# Mutating a nanobody against 5-hydroxyisourate hydrolase

The target, 5-hydroxyisourate hydrolase: MLFKMFGSQMISLLLLIPLTTWSASVPMVSISSHVLDTTIGKPAEGVMIVSHLLEGKIWKEIGTTFTGKDGRVKSVSPQFLLRNGTYKLFFDVESYFNKTGVESFYPYVEVVFKVNEPVHYHIPLTVTPYSYSTYRGS

The starting nanobody: QVQLQESGGGLVEAGGSLRLSCLGSGLTSSFYVMGWFRQAPGKEREFVASISWSSGSTNYADSVKGRFTISRDNAKNTVYLQMSSLKPEDTAVYYCAGVGEDVPGVWGQGTQVTVSS

Predicted complex (target, then binder):
């Protein structure tokens, strides 16, 4: 005795989403900078940046770099294993402006900031002889 | 592909000692700096120690100064962490880390250190 029919079977194509297990790769702390001369709307080349980590009450120098033709430094301390802490960047803006015959109100600019997560920190500086601004970029 | 592989973790009683090793492989150029971080359950990953590849200069977290010693063997692409006077507070997963010219940052897989009281 043959059963006549069961209803039409839907062919279910199971959508296989590849489950890429991300290994627990935590990014490292990294710090970059960019100097823009907003007097002329151009990158500031050859600006010396000295980076420091606060240890106790002492600023430990951890790197010296110079901005490239694009006004950028990919790492302010390429030979230091960065970690959480308080950092300071020293920008020698006076030497930069002197190269173009411009008197600077600032002998230098220092930016102090906290690092509390293992992510990238971009610390740009926009500068004129009589003003500057900084922010946490990306 | 650059990889870091830790070894030497385990269970040890308070006051004991343990030596961690970290072997680098797949390098096309040297690291600039290598070191160790650790992460206890529910806590952030924290710095322990680092060593400059070229100069051998060392840095230590305050919590481990005088108890831990970092060293390296350039020929073996290996970094060591000698841990002494271990405390229950040292219980964590220990991660090797490295940074170099073409290596923006790499972690090892981690090795568990458990210090029993």

The site was mostly loops, notably the target's V26–V29 and P78–N84, with strand residues such as K60 alongside. The nanobody began with V33, F37, A97 and V99 around the target's L81, and framework W107 against the target's V26 and M28. Numbering runs sequentially along each chain rather than following an antibody scheme, and all mutations are in the nanobody.

Every structure here came from a model, and every binding effect was computed from those structures rather than measured.

## Y32I and V106Y

Y32 in CDR1 lay against the target's Q79, while V106 in CDR3 grazed its M28. Set against the starting design, this mutant was a weaker predicted binder. The new side chains made much the same contacts, leaving the drop unexplained.

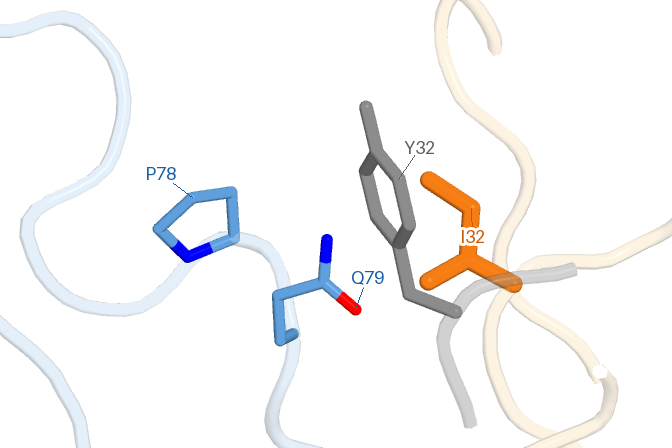
Y32I beside the target's P78 and Q79, with the old side chain gray, the new one orange and target residues blue. The close-ups each come from a single predicted structure, whose polar contacts are dashed; the text counts only contacts that most of the models share.

## V33D and V106L

V33 in CDR1 nestled against the target's Q79, F80 and L81, and V106 brushed M28. The pair was predicted to be highly detrimental to binding, and no reliable pose emerged. Burying a charge beside phenylalanine and leucine is costly, which makes D33 the likelier culprit, though it was not tested alone.

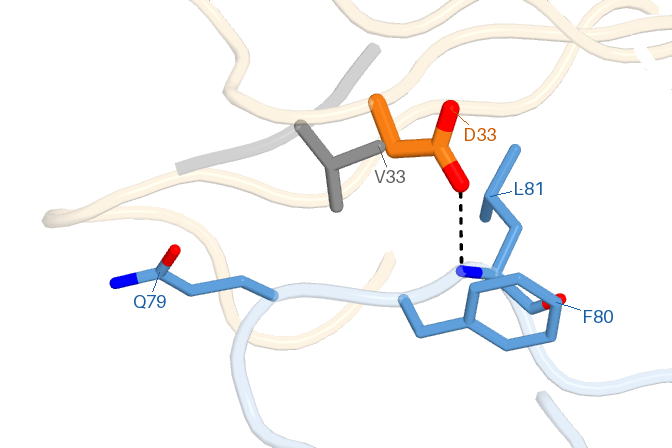
V33D with the target's Q79, F80 and L81.

## Y32A and G98I

Y32 rested on the target's Q79, and G98 in CDR3 only skimmed M28. With these mutations, predicted affinity increased, and both were carried forward.

A32 had no consistent contact and I98 lightly touched M28 and L81, but the nanobody's E101 now leaned on the target's P78. The pair may have repositioned CDR3, though neither mutation can be credited separately.

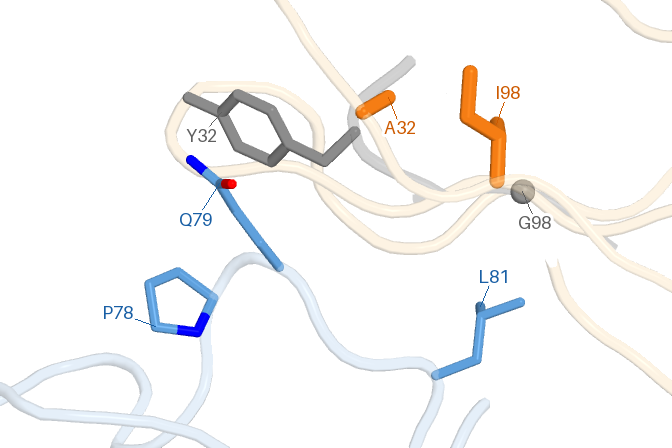
G98I and Y32A near the target's P78, Q79 and L81.

## A32N, V33Y, T58P and I98G

A32 and CDR2's T58 had no lasting target contact, V33 sat on the target's Q79 and L81, and I98 grazed M28 and L81. This mutant was expected to bind far less tightly than the best design so far. Its pose was uncertain. Tyrosine may have crowded position 33, but proline and glycine could also have disturbed the backbone.

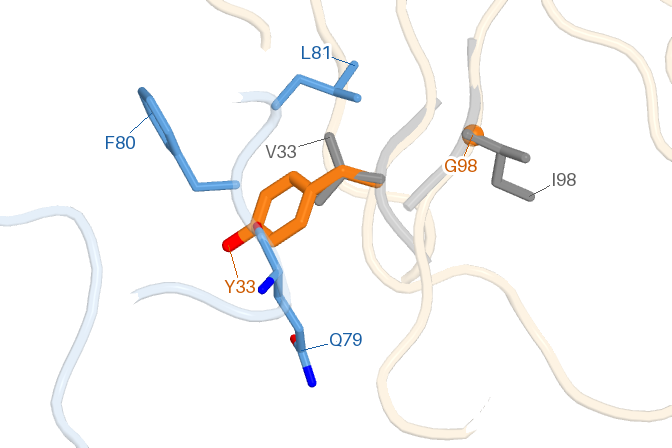
V33Y and I98G laid onto the earlier design's pose, with the target's Q79, F80 and L81.

## N59D

N59 in CDR2 hydrogen-bonded to the target's K60. The mutant's computed affinity rose, making it the best design so far.

Aspartate is about the size of asparagine but negatively charged, and D59 formed salt bridges with the target's K60 and R83. Their attraction apparently outweighed repulsion from the target's nearby E55.

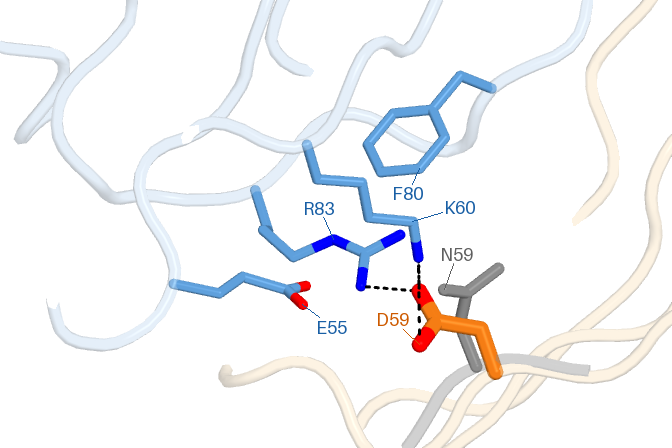
N59D among the target's E55, K60, F80 and R83.

## G105R

G105 in CDR3 made only glancing contact with the target's M28. With arginine there, binding was predicted to weaken.

Yet R105 packed against M28 and hydrogen-bonded to the target's S75, while the nanobody's G100 gained a backbone hydrogen bond with P78. These contacts do not explain the loss. Perhaps the loop needed glycine's conformational freedom.

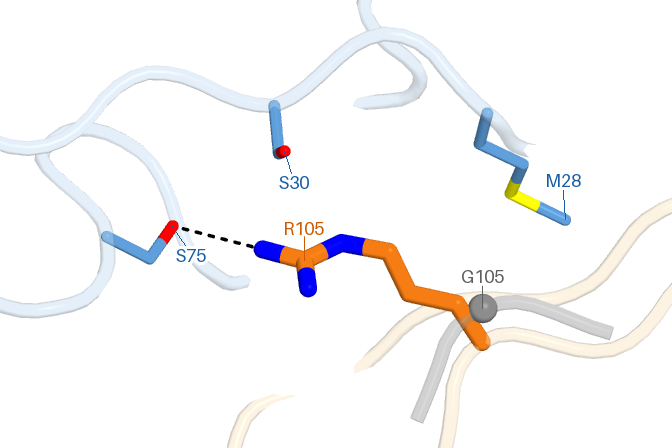
G105R with the target's M28, S30 and S75.

## M34A and S52V

M34 in CDR1 brushed the target's L81, and S52 in CDR2 had no consistent contact. Set against the best design so far, this was a roughly equivalent binder in the model, and it was not kept.

A34 still brushed L81, V52 just reached Q79, and the nanobody's S50 settled against L81. The mutations may have had little effect, or may have offset each other.

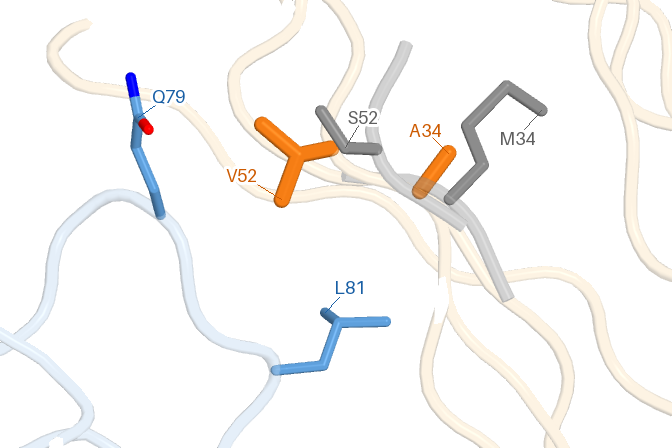
M34A and S52V near the target's Q79 and L81.

## V103G

V103 in CDR3 had no stable contact with the target. Changing it to glycine was predicted to be very detrimental to binding.

G103 made no stable contact either, and the nanobody's F47 and S50 actually gained packing against the target's L81. The interface offered no clear explanation.

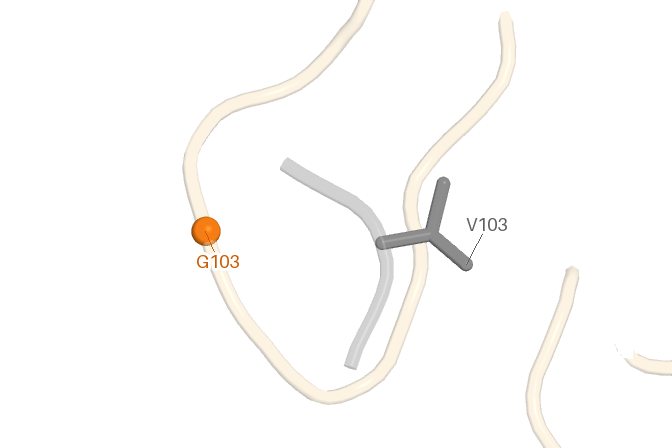
V103G, with the old binder laid onto the new pose and no target residue close enough to draw.

## M34Y and G105A

M34 lightly touched the target's L81, as G105 did its M28. With both replaced, predicted affinity fell steeply, and the model found no dependable pose. Position 34 usually points into a nanobody's core, where tyrosine may not have fitted. Losing glycine at 105 may also have hurt, as with G105R.

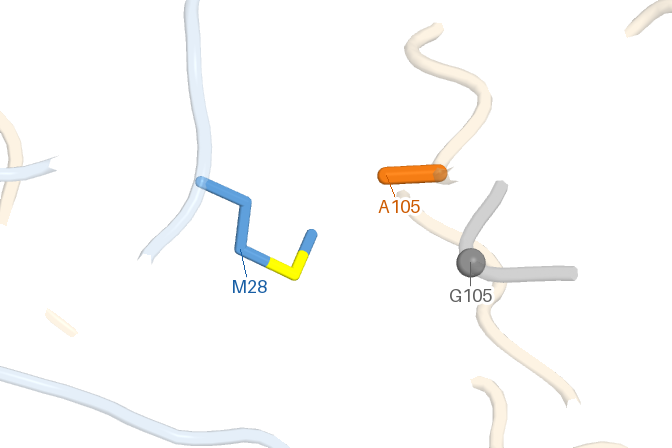
G105A beside the target's M28.

## A32Y, D59N, I98G and V99S

Three of these mutations restored starting residues. A32 had no regular contact, D59 paired with the target's K60 and R83, I98 skimmed M28 and L81, and CDR3's V99 pressed on L81. The mutant was expected to bind much less tightly than the best design so far.

The pose shifted. N59 had no salt bridges, S99 only grazed L81, and the nanobody's R45 left V26. Y32 met P78 and S52 hydrogen-bonded to Q79, but these gains apparently could not replace the lost charge pairing and packing.

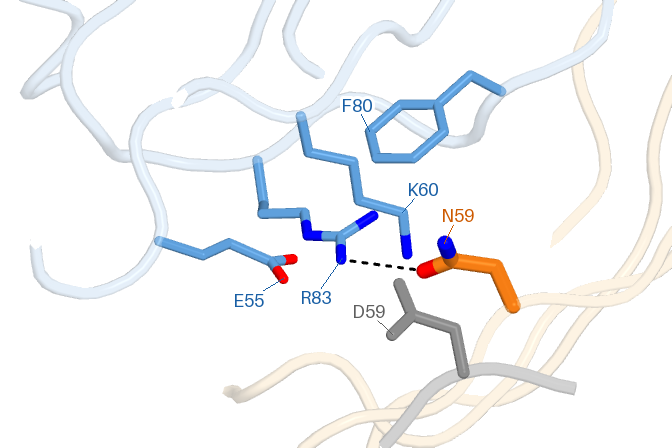
D59N with the target's E55, K60, F80 and R83.

## W53I, V99Q, V103G and P104D

V99 lay against the target's L81, while W53 in CDR2 and V103 and P104 in CDR3 had no persistent contact. This mutant's modelled affinity increased, and all four mutations were carried forward.

Q99 packed against the target's M28, L81 and L82 and hydrogen-bonded to the backbone of V29 and L82. G103 brushed the target's V29, S30 and S75, while I53 and D104 made no steady contact. The nanobody's F47 and S50 gained packing on L81, and E101 hydrogen-bonded to Q79.

Glutamine's reach and amide tip let it link both target loops, a plausible source of the gain, although no mutant isolated it. V103G had fared badly alone, so its effect may depend on its neighbors.

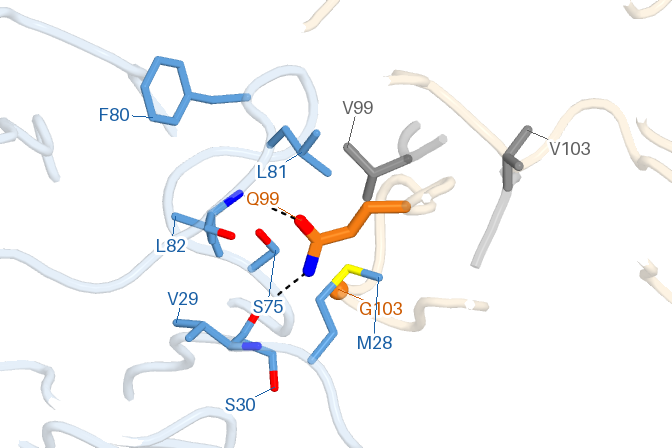
V99Q and V103G with the target's M28, V29, S30, S75 and F80–L82.

## G100L

G100 in CDR3 just touched the target's P78. With leucine in its place, binding was predicted to weaken sharply.

L100 found no steady contact. The neighboring Q99 lost the target's M28 and V29, gaining hydrogen bonds to the backbone of S77 and F80 instead, and E101 came off P78. Glycine probably allowed a loop shape that positioned both neighbors.

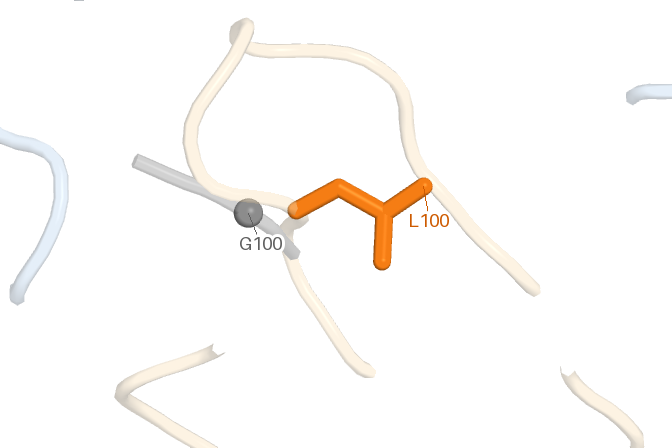
G100L, with no target residue close enough to draw.

## A32Y, V33P, Q99T and G103T

By now A32 rested on the target's Q79, and V33 on Q79, F80 and L81. Q99 linked the two target loops, and G103 skimmed the target's V29, S30 and S75. Against the best design so far, this mutant was a far weaker predicted binder.

P33 kept valine's contacts, but Y32 and T103 held none, and T99 retained only L81. Despite new CDR2 contacts, D59 lost its salt bridge to K60, and framework packing on L81 and R83 thinned. Threonine's shorter reach at 99 probably contributed.

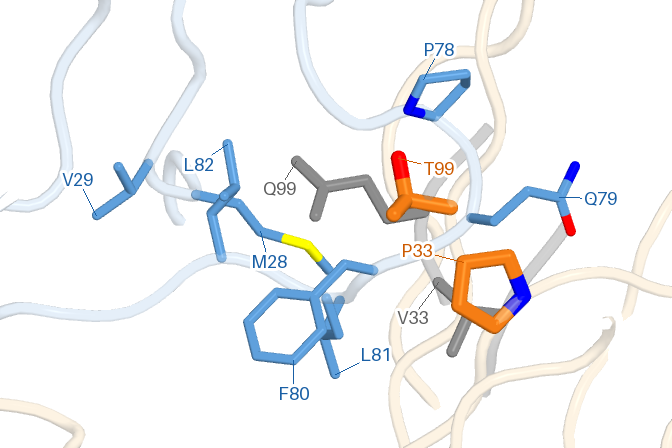
Q99T and V33P with the target's M28, V29 and P78–L82.

## V33W, G35V, S50Y and Q99L

V33, S50 and Q99 all packed around the target's L81, which CDR1's G35 grazed, and Q99 also bonded to the target's backbone. The combination was computed to be severely detrimental to binding, with no trustworthy pose. Three larger side chains may have filled the space L81 needed, and leucine at 99 lacked glutamine's hydrogen-bonding amide.

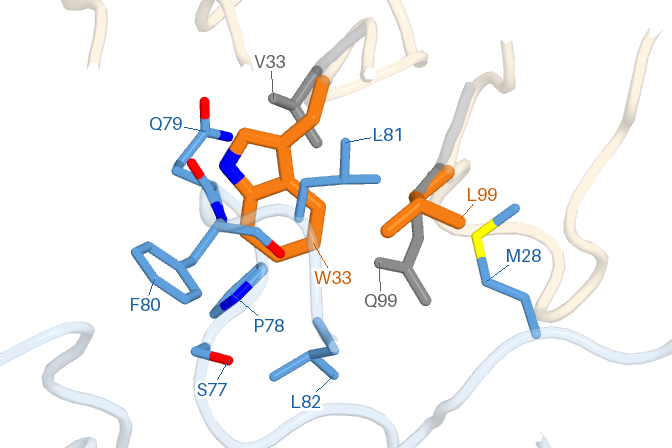
V33W and Q99L laid onto the earlier design's pose, with the target's M28 and S77–L82.

## S57K

S57 in CDR2 had no lasting contact with the target. With lysine there, predicted affinity stayed about the same, and the mutation was not kept. K57 found no partner either, which probably explains why the added charge mattered so little.

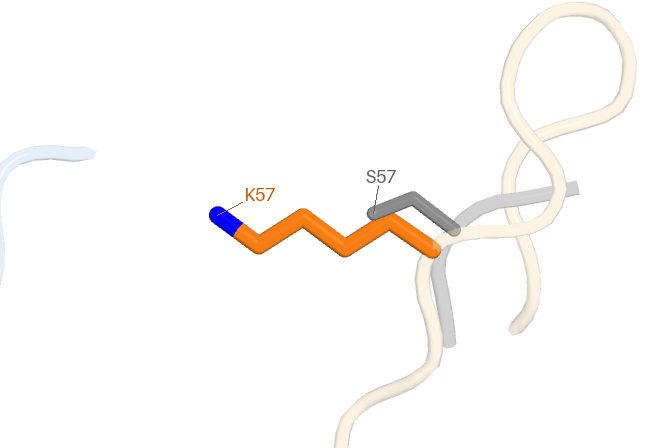
S57K, with no target residue near enough to draw.

## S30D, I98G, Q99S and G103T

The nanobody's S30, in CDR1, had no steady contact. I98 brushed the target's M28, Q99 held both target loops, and G103 grazed the target's V29, S30 and S75. This mutant was expected to bind less tightly than the best design so far.

D30 and T103 made no stable contact, G98 skimmed M28 and L81, and S99 only brushed P78 and L81. The nanobody's F47, E101 and D102 lost contacts with L81, Q79 and K74, respectively. Shortening residue 99 again removed its backbone hydrogen bonds, a likely part of the decline.

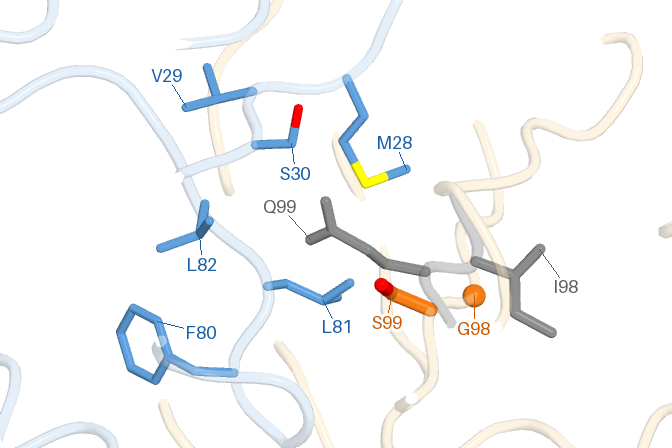
Q99S and I98G with the target's M28, V29, S30 and F80–L82.

## S52V

S52 made only light contact with the target's Q79. The mutant's computed affinity increased, and valine was kept.

V52 packed against Q79, apparently adding enough to outweigh the loss of E101's hydrogen bond to that residue. The same mutation had made little difference alongside M34A, so either that partner masked it or the later CDR changes made it useful.

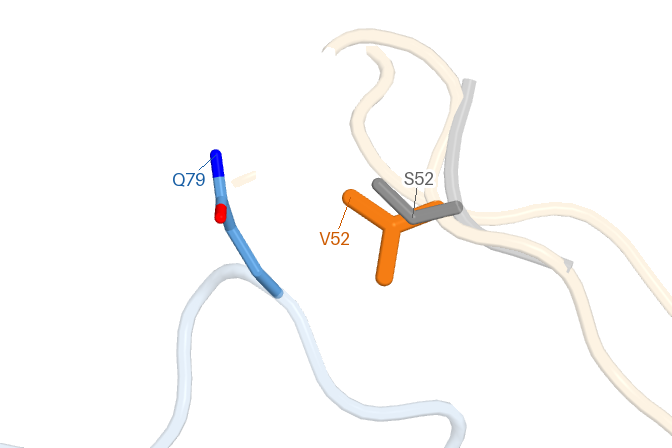
S52V beside the target's Q79.

## What this target wants from a binder

The best design overall carried Y32A, S52V, W53I, N59D, G98I, V99Q, V103G and P104D. It was predicted to bind far better than the start, with a confidently modelled interface.

Its sequence: QVQLQESGGGLVEAGGSLRLSCLGSGLTSSFAVMGWFRQAPGKEREFVASIVISSGSTDYADSVKGRFTISRDNAKNTVYLQMSSLKPEDTAVYYCAIQGEDGDGVWGQGTQVTVSS

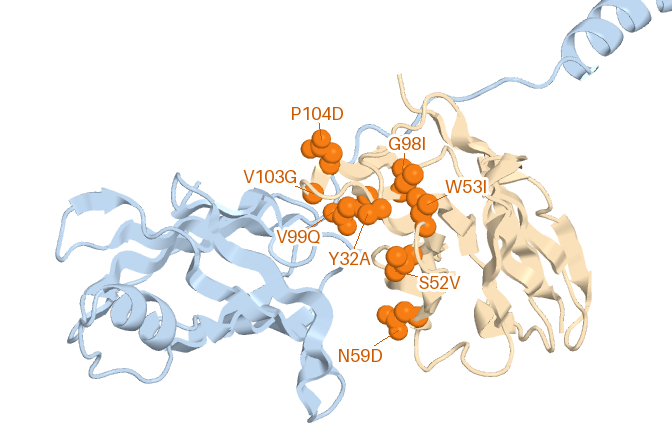
The final complex, with the target pale blue, the nanobody pale orange and side chains that differ from the start as orange spheres.

The predictions favor a snug, largely nonpolar surface around the target's Q79–L81, built from compact nanobody residues A32, V33, S50 and V52 and aromatic F37 and F47. Those phenylalanines also meet the target's R83, while W107 covers V26 and M28 and hydrogen-bonds to the backbone of V26 and P27.

Among polar contacts, they favor an acid at 59 to pair with the target's K60 and R83. At 99 they point to glutamine, long enough to pack on M28 and L82 and bond to the backbone of V29 and L82. Farther along CDR3, E101 and D102 rest on the target's P78 and K74.

The predictions argue against replacing the glycines at 100 and 105. They also discourage charge or bulk at 33, crowding around L81 and shortening Q99, although those changes were only tested in combination with others.